# A nanobody against a RelE/ParE family toxin

The nanobody studied here covers a largely helical surface, mixing hydrophobic and acidic side chains, along with a neighbouring strand. Its target is a type II toxin-antitoxin system RelE/ParE family toxin from Alphaproteobacteria. All structures and outcomes come from prediction rather than measurement, so real binding may differ.

Target sequence: MRRRRLVIAPEAEADLVEIEEQLLRVASSRTTNAFLGRIFAFLGGLQTASERGHRRDDIRRRLRIIGFERRLTIAFAVHEDRVDILRVFRAGRDWEAEFDEG

Starting nanobody: DVQLVESGGGLVQPGGSLRLSCAASESASGNKITAWYRQGPGEQRELVAVIFPYGDTSYADSVKGRFTISRDNAKNMVYLLMSNLRPEDTAVYYCNRLFSGPWGQGTQVTVSS

In silico complex, binder last:
């Protein structure tokens, strides 16, 4: 099993901060902390099991999509020595529109 | 460009406490996720704790209940208070943005009798 360096894109970091903000409006601090902790454990796991999820090279080269607890869609790209977390979308969001040809 | 500098490491006995400091060169830390990592001898760097802009925190299972991450935005400082230290906590500790950016020199923590 290959271990890859985990890289969080600025846009994904912003997505995570927005998730924190939104959760605090509707859930307890304890519930929010627990959910964020599970997200980080999951992202860390992509370092050793990077070639997961569904390939969507039709949208963008090296793009993969994986669901998390049916609440998030995580978009990431797998390279030889790293995995880039590109975006973290809430479920039901039209995330495909965010990946215009560019 | 933000640079993060670690300090506060040292030699401590098992069961002891130590507070690590992470100084930012600019006020960019308030709207970003900041994390503490550690790397023990012959091991890969591992995430220890994170703090979000709105104050939420997360910890690795191995340190939960013993370590506390906190932030002082007025001083551009992030801290890691380590309590009830064990020999397996011996490592070089780093602060950084979440999984990105260049690494600093780190600060050595050694837990030994």
């Amino acid at each position: 099993m290959r271990r890859r360096r985990l890289v969080i894109a600025p846009e994904a970091e912003a997505d995570l901060v927005e998730i924190e903000e939104q959760l605090l409006r509707v859930a307890s601090s304890r519930t929010t902390n627990a959910f964020l902790g599970r997200i980080f454990a999951f992202l860390g796991g992509l370092q050793t099991a990077s070639e997961r999820g569904h390939r969507r090279d039709d949208i963008r080269r090296r793009l993969r999509i994986i669901g998390f607890e049916r609440r998030l869609t995580i978009a990431f790209a797998v390279h030889e020595d790293r995995v880039d977390i590109l975006r973290v979308f809430r479920a039901g969001r039209d995330w495909e529109a965010e990946f215009d040809e560019g | 460009d933000v640079q993060l500098v670690e300090s506060g490491g040292g030699l401590v006995q098992p069961g002891g406490s130590l507070r690590l400091s992470c100084a930012a060169s600019e006020s960019a830390s308030g709207n970003k996720i900041t994390a503490w990592y550690r790397q023990g001898p012959g091991e890969q760097r591992e995430l220890v704790a994170v703090i979000f802009p709105y104050g939420d925190t997360s910890y690795a299972d191995s340190v939960k209940g013993r370590f506390t991450i906190s932030r002082d935005n007025a001083k551009n400082m992030v801290y890691l208070l380590m309590s009830n230290l064990r020999p397996e906590d011996t490592a070089v500790y780093y602060c950084n943005r979440l999984f990105s950016g260049p690494w600093g020199q780190g600060t050595q923590v050694t837990v030994s009798s």

Numbering runs sequentially along each chain, without an antibody scheme. Each variant makes one replacement in the running best, initially the starting nanobody, and is compared with it.

## 1. P53F

What is the verdict on P53F: a help, a hindrance, or neither?

Result: A major hindrance to predicted binding. The binder's Pro53, in CDR2, rests against target Val17, whereas the phenylalanine variant cannot be placed reliably. The loop may need proline's rigidity or lack room for a larger ring.

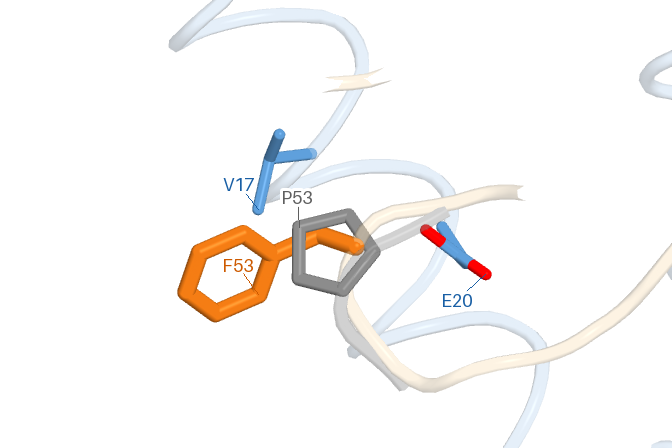
P53F near target Val17 and Glu20, with the old side chain gray, the new one orange and target residues blue. These views use one predicted model apiece and draw its polar contacts as dashes; the discussion ignores those that don't recur across predictions.

## 2. G55S

Is G55S bad news for binding?

Result: Yes, predicted binding suffers. Glycine and serine at this CDR2 position both just graze target Glu20, so the contacts offer no explanation. The loop may prefer a backbone shape that glycine adopts more easily.

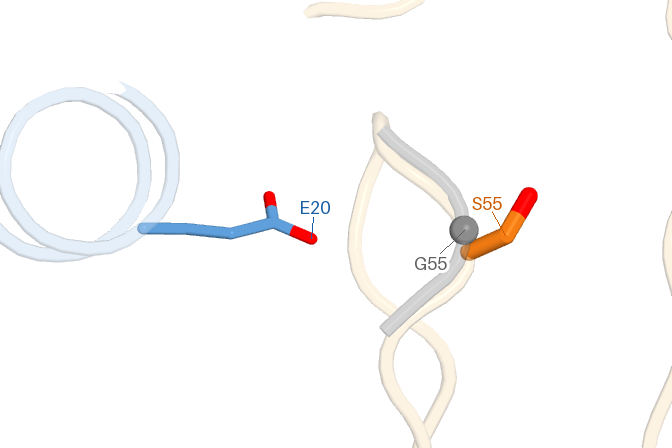
G55S beside target Glu20.

## 3. Y54N

Should Y54N be avoided?

Result: Yes, predicted binding drops sharply. The binder's Tyr54, in CDR2, lies against target Glu20, Glu21 and Leu24 and makes a backbone hydrogen bond to Glu20. With the smaller, polar asparagine, no dependable arrangement of the complex emerges, leaving the cause uncertain.

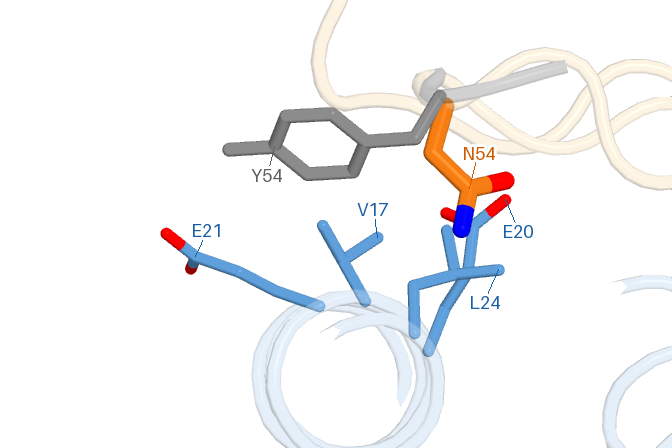
Y54N, overlaid on the earlier pose, with target Val17, Glu20, Glu21 and Leu24.

## 4. Y54T

True or false: relative to the running best, Y54T would favor binding.

Result: False; it is predicted to disfavor binding strongly. Tyrosine's contacts with the target helix again give way to an uncertain placement. Threonine branches close to the backbone, which might not suit this loop.

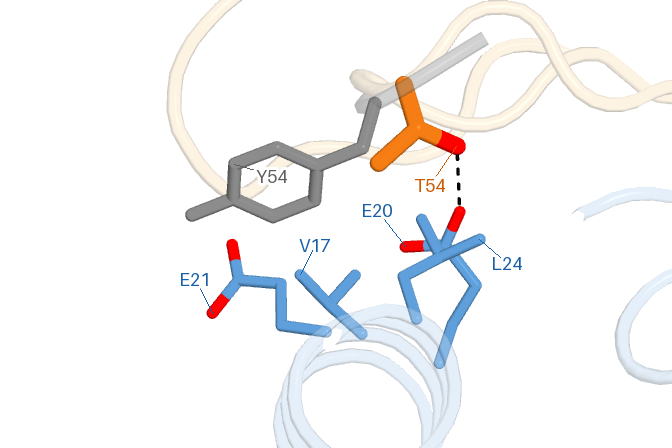
Y54T with target Val17, Glu20, Glu21 and Leu24.

## 5. Y54W

Is the Y54W variant a stronger binder?

Result: No, it is predicted to be far weaker. Tryptophan is aromatic like tyrosine but bulkier, and it also leaves the binding arrangement unresolved. An aromatic ring alone is apparently not enough beside target Glu21 and Leu24.

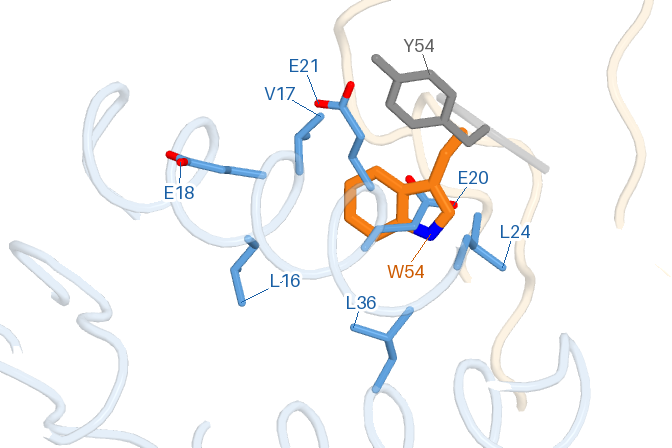
Y54W, overlaid on the earlier pose, with target residues including Val17, Glu20, Glu21 and Leu24.

## 6. A28M

How does A28M affect complex formation?

Result: Complex formation is predicted to be essentially unaffected. Neither alanine nor methionine at this CDR1 position keeps lasting contact with the target, so the added hydrophobic surface seems to go unused. The starting design remains the running best.

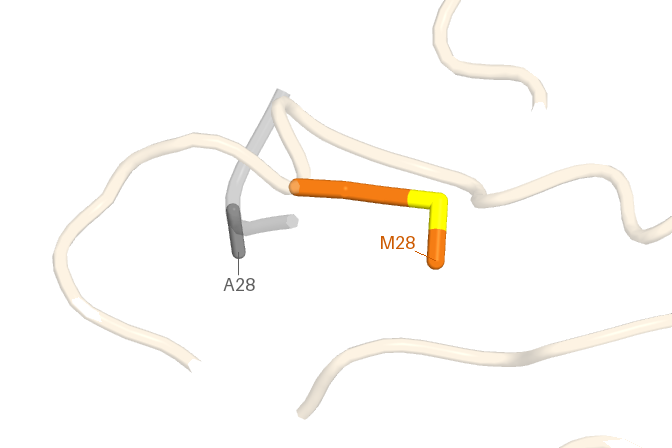
A28M, with the old binder overlaid on the new pose and no target residue close enough to draw.

## 7. S58V

Is S58V a help, a hindrance, or neither?

Result: A large help to predicted binding. In CDR2, Ser58 touches target Phe40, while valine settles against target Leu36 and Gly37. The binder's Gly55 also gains a backbone hydrogen bond to target Glu20. A nonpolar side chain probably suits this hydrophobic patch better than a hydroxyl, and Gly37, having no side chain, leaves room for it. This variant becomes the running best.

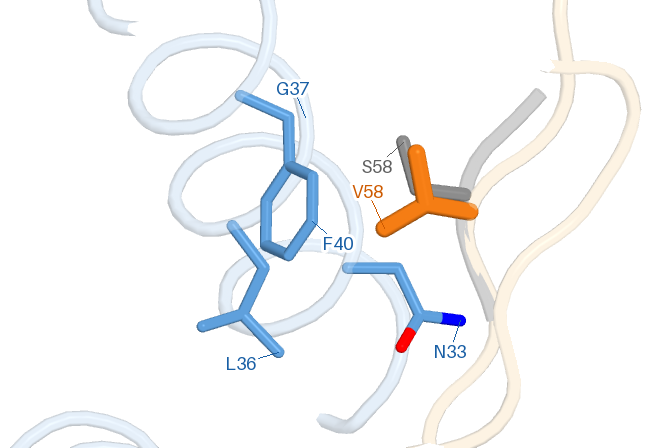
S58V with target Asn33, Leu36, Gly37 and Phe40.

## 8. N31K

Does N31K spell trouble for binding?

Result: No, predicted binding rises. Asn31 in CDR1 only brushes target Val17, but lysine packs against it, probably using its long hydrocarbon stem. Positive charge may also suit this acidic helix, although no salt bridge appears here. N31K joins S58V in the running best.

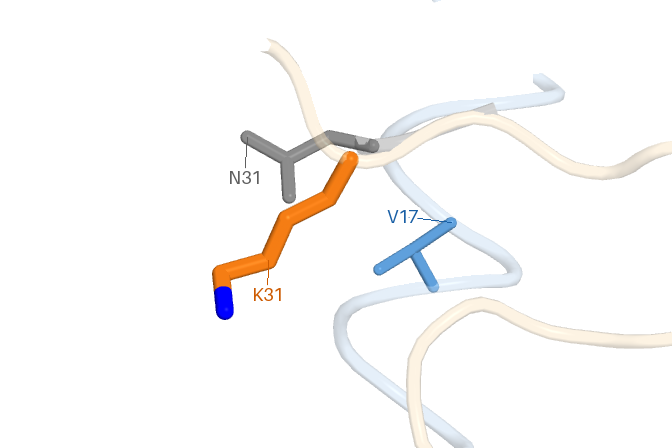
N31K beside target Val17.

## 9. D56E

Is D56E one to avoid?

Result: Yes, predicted binding drops. Asp56 in CDR2 contacts target Glu20, Thr32 and Leu36, despite sharing Glu20's negative charge. The longer glutamate keeps those contacts, reaches target Leu24 and hydrogen-bonds to target Ser29. However, the binder's Tyr54 shifts toward Val17, losing its packing on Leu24 and its hydrogen bond to Glu21. Disturbing that neighbour may cost more than the extra reach gains.

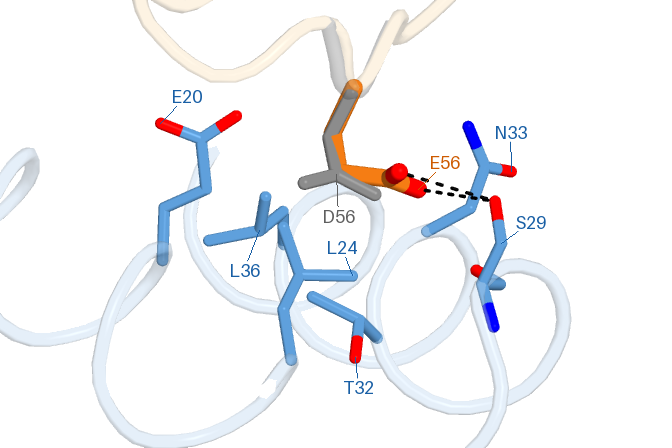
D56E with target Glu20, Leu24, Ser29, Thr32, Asn33 and Leu36.

## 10. I33N

True or false: I33N would favor binding to the target.

Result: False; it is predicted to weaken binding greatly. Ile33 in CDR1 nestles against target Glu13, Leu16 and Val17, with a backbone hydrogen bond to Glu13. Asparagine loses all this and merely skims target Glu20. The nanobody shifts, pulling its Lys31 off Val17 and its Phe52 off Leu16 and Phe40. Ile33 thus looks like a hydrophobic anchor.

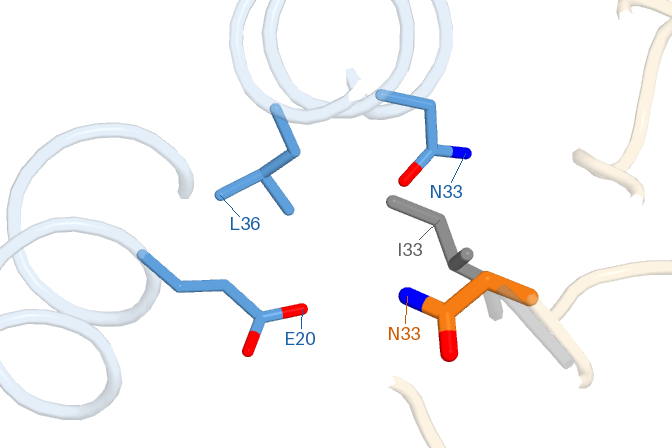
I33N, with the old binder overlaid on the new pose, near target Glu20, Asn33 and Leu36.

## 11. F52W

Does F52W make a stronger binder?

Result: No, a much weaker one is predicted. Phenylalanine and tryptophan at this CDR2 position both contact target Leu16, Glu20, Leu36 and Phe40. Nearby binder residues gain some packing, but Gly55 loses its backbone hydrogen bond to target Glu20, and Asp56 leaves target Thr32. The larger ring may force the loop out of a well-fitting shape.

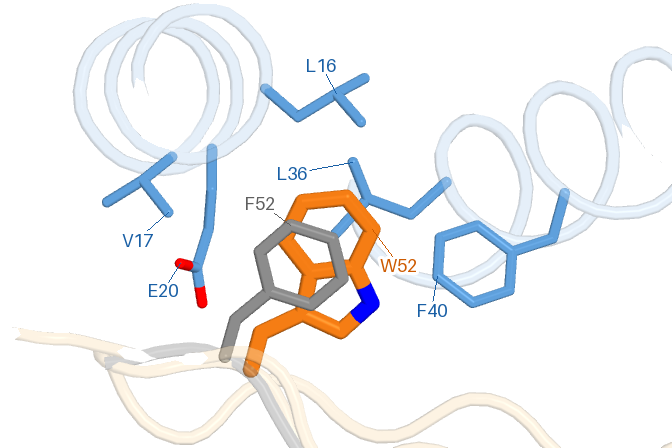
F52W among target Leu16, Val17, Glu20, Leu36 and Phe40.

## 12. L98Y

What does L98Y do to complex formation?

Result: Complex formation is predicted to be disfavored. Leu98 in CDR3 bridges target Ile8 on the strand and Phe40 on a helix. Tyrosine stays against Ile8 and adds a backbone-to-backbone hydrogen bond with it, but loses Phe40. That hydrophobic bridge appears to be worth more than the new bond.

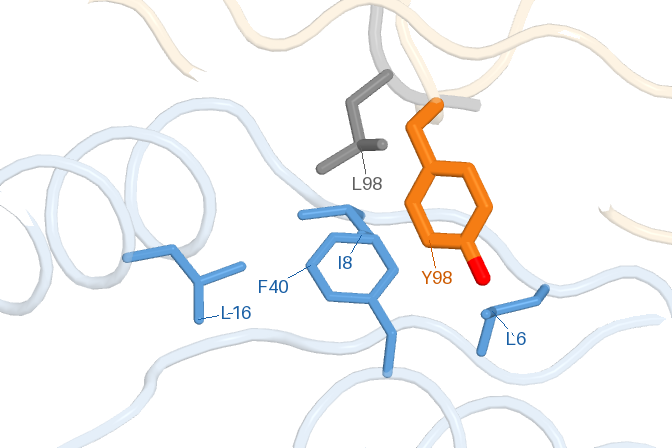
L98Y with target Leu6, Ile8, Leu16 and Phe40.

## 13. G101D

Does G101D help, hinder, or do neither?

Result: It helps predicted binding. Gly101 in CDR3 has no persistent target contact, while aspartate forms a salt bridge with target Arg5. The binder's Phe99 gains a backbone-to-backbone hydrogen bond with target Ile8, and its Asp56 gains packing on Leu24 and a hydrogen bond to Ser29, though Ile33 slips off Leu16. The charge pair plausibly holds CDR3 against the strand. G101D is carried into the running best.

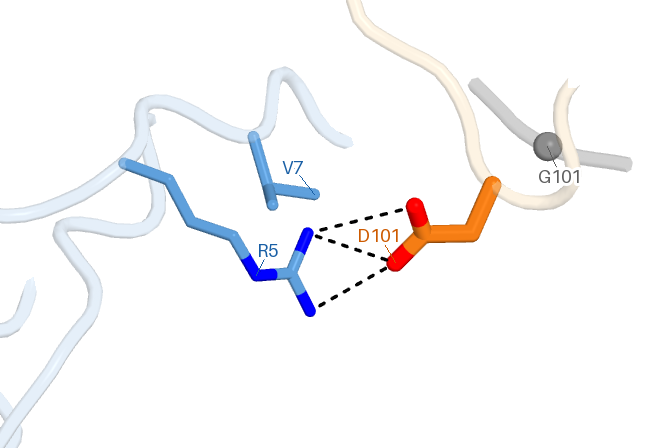
G101D with target Arg5 and Val7.

## 14. V58L

Is V58L bad news for binding?

Result: No, the prediction is neutral. In the running best, Val58 contacts target Leu36, Gly37 and Phe40. Leucine keeps these and adds target Asn33, while the binder's Asp56 loses touch with Leu24, Ser29 and Thr32. The gain and losses may cancel, and valine stays.

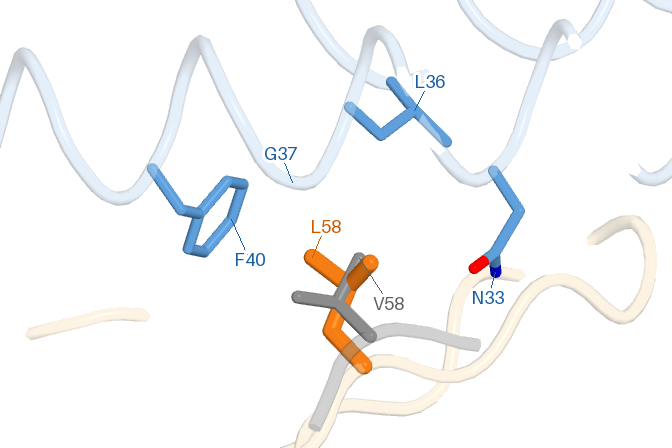
V58L with target Asn33, Leu36, Gly37 and Phe40.

## 15. Y54G

Should Y54G be avoided?

Result: Not necessarily; predicted binding is about the same. Glycine keeps the backbone hydrogen bond to target Glu20 but gives up tyrosine's packing along the helix and its hydrogen bond to Glu21. The binder's Asp56 also loses Leu24 and Ser29, while its Lys31 gains a salt bridge with Glu21, which may compensate. The ring is therefore dispensable here. Glycine's flexibility might also matter, but the other Tyr54 replacements were made before Lys31, Val58 and Asp101 arrived, so the comparison is inexact. Tyrosine is retained.

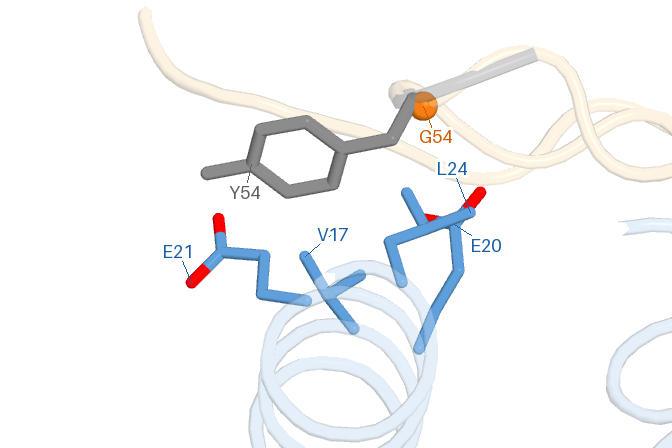
Y54G with target Val17, Glu20, Glu21 and Leu24.

## 16. D101S

True or false: D101S would favor binding.

Result: False; it is predicted to disfavor binding. Uncharged serine loses the salt bridge to target Arg5 and finds no stable partner. The hydrogen bonds from the binder's Phe99 to Ile8 and its Asp56 to Ser29 disappear too. This supports the inference that aspartate's charge matters, so Asp101 stays.

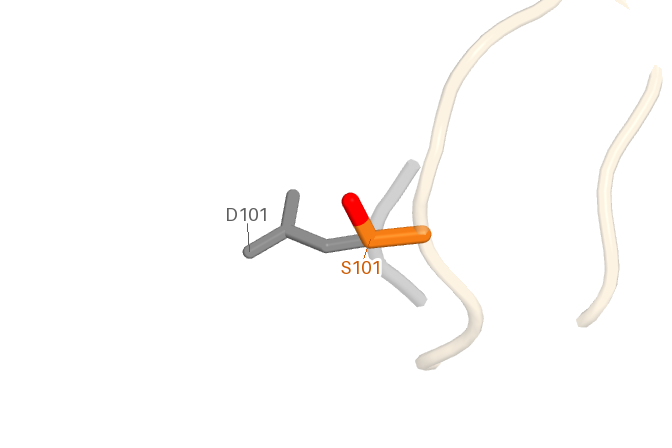
D101S, with the old binder overlaid on the new pose and no target residue close enough to draw.

## What this target wants from a binder

The best design overall carries N31K+S58V+G101D. It is predicted to bind far better than the starting nanobody, with a confidently modelled interface.

Final sequence: DVQLVESGGGLVQPGGSLRLSCAASESASGKKITAWYRQGPGEQRELVAVIFPYGDTVYADSVKGRFTISRDNAKNMVYLLMSNLRPEDTAVYYCNRLFSDPWGQGTQVTVSS

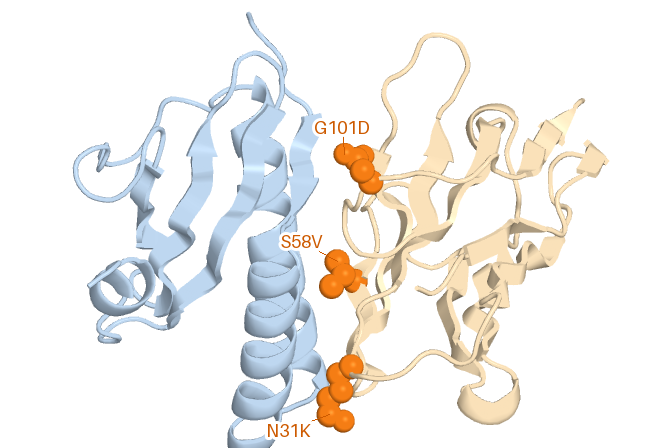
The whole final complex, with the target pale blue, the binder pale orange and side chains that differ from the start as orange spheres.

The predictions favor closely fitted hydrophobic side chains at the centre: binder Ile33 against target Val17, Phe52 among Leu16, Leu36 and Phe40, and Leu98 bridging Ile8 and Phe40. Binder position 58 prefers valine or leucine over serine, facing Leu36 and Gly37. At the edges, they favor Lys31 beside target Val17 and Asp101 paired with target Arg5.

In CDR2, the predictions favor keeping Pro53, Gly55 and Asp56, in a loop that makes backbone hydrogen bonds to target Glu20. Position 54 accepts tyrosine or, in the improved design, glycine; asparagine, threonine and tryptophan fare badly in the starting design.

They argue against asparagine at binder position 33, removing the charge at 101, and the larger side chains tried at 52, 53, 55, 56 and 98. On this surface, a new contact seems to offer little when it comes at the expense of those already in place.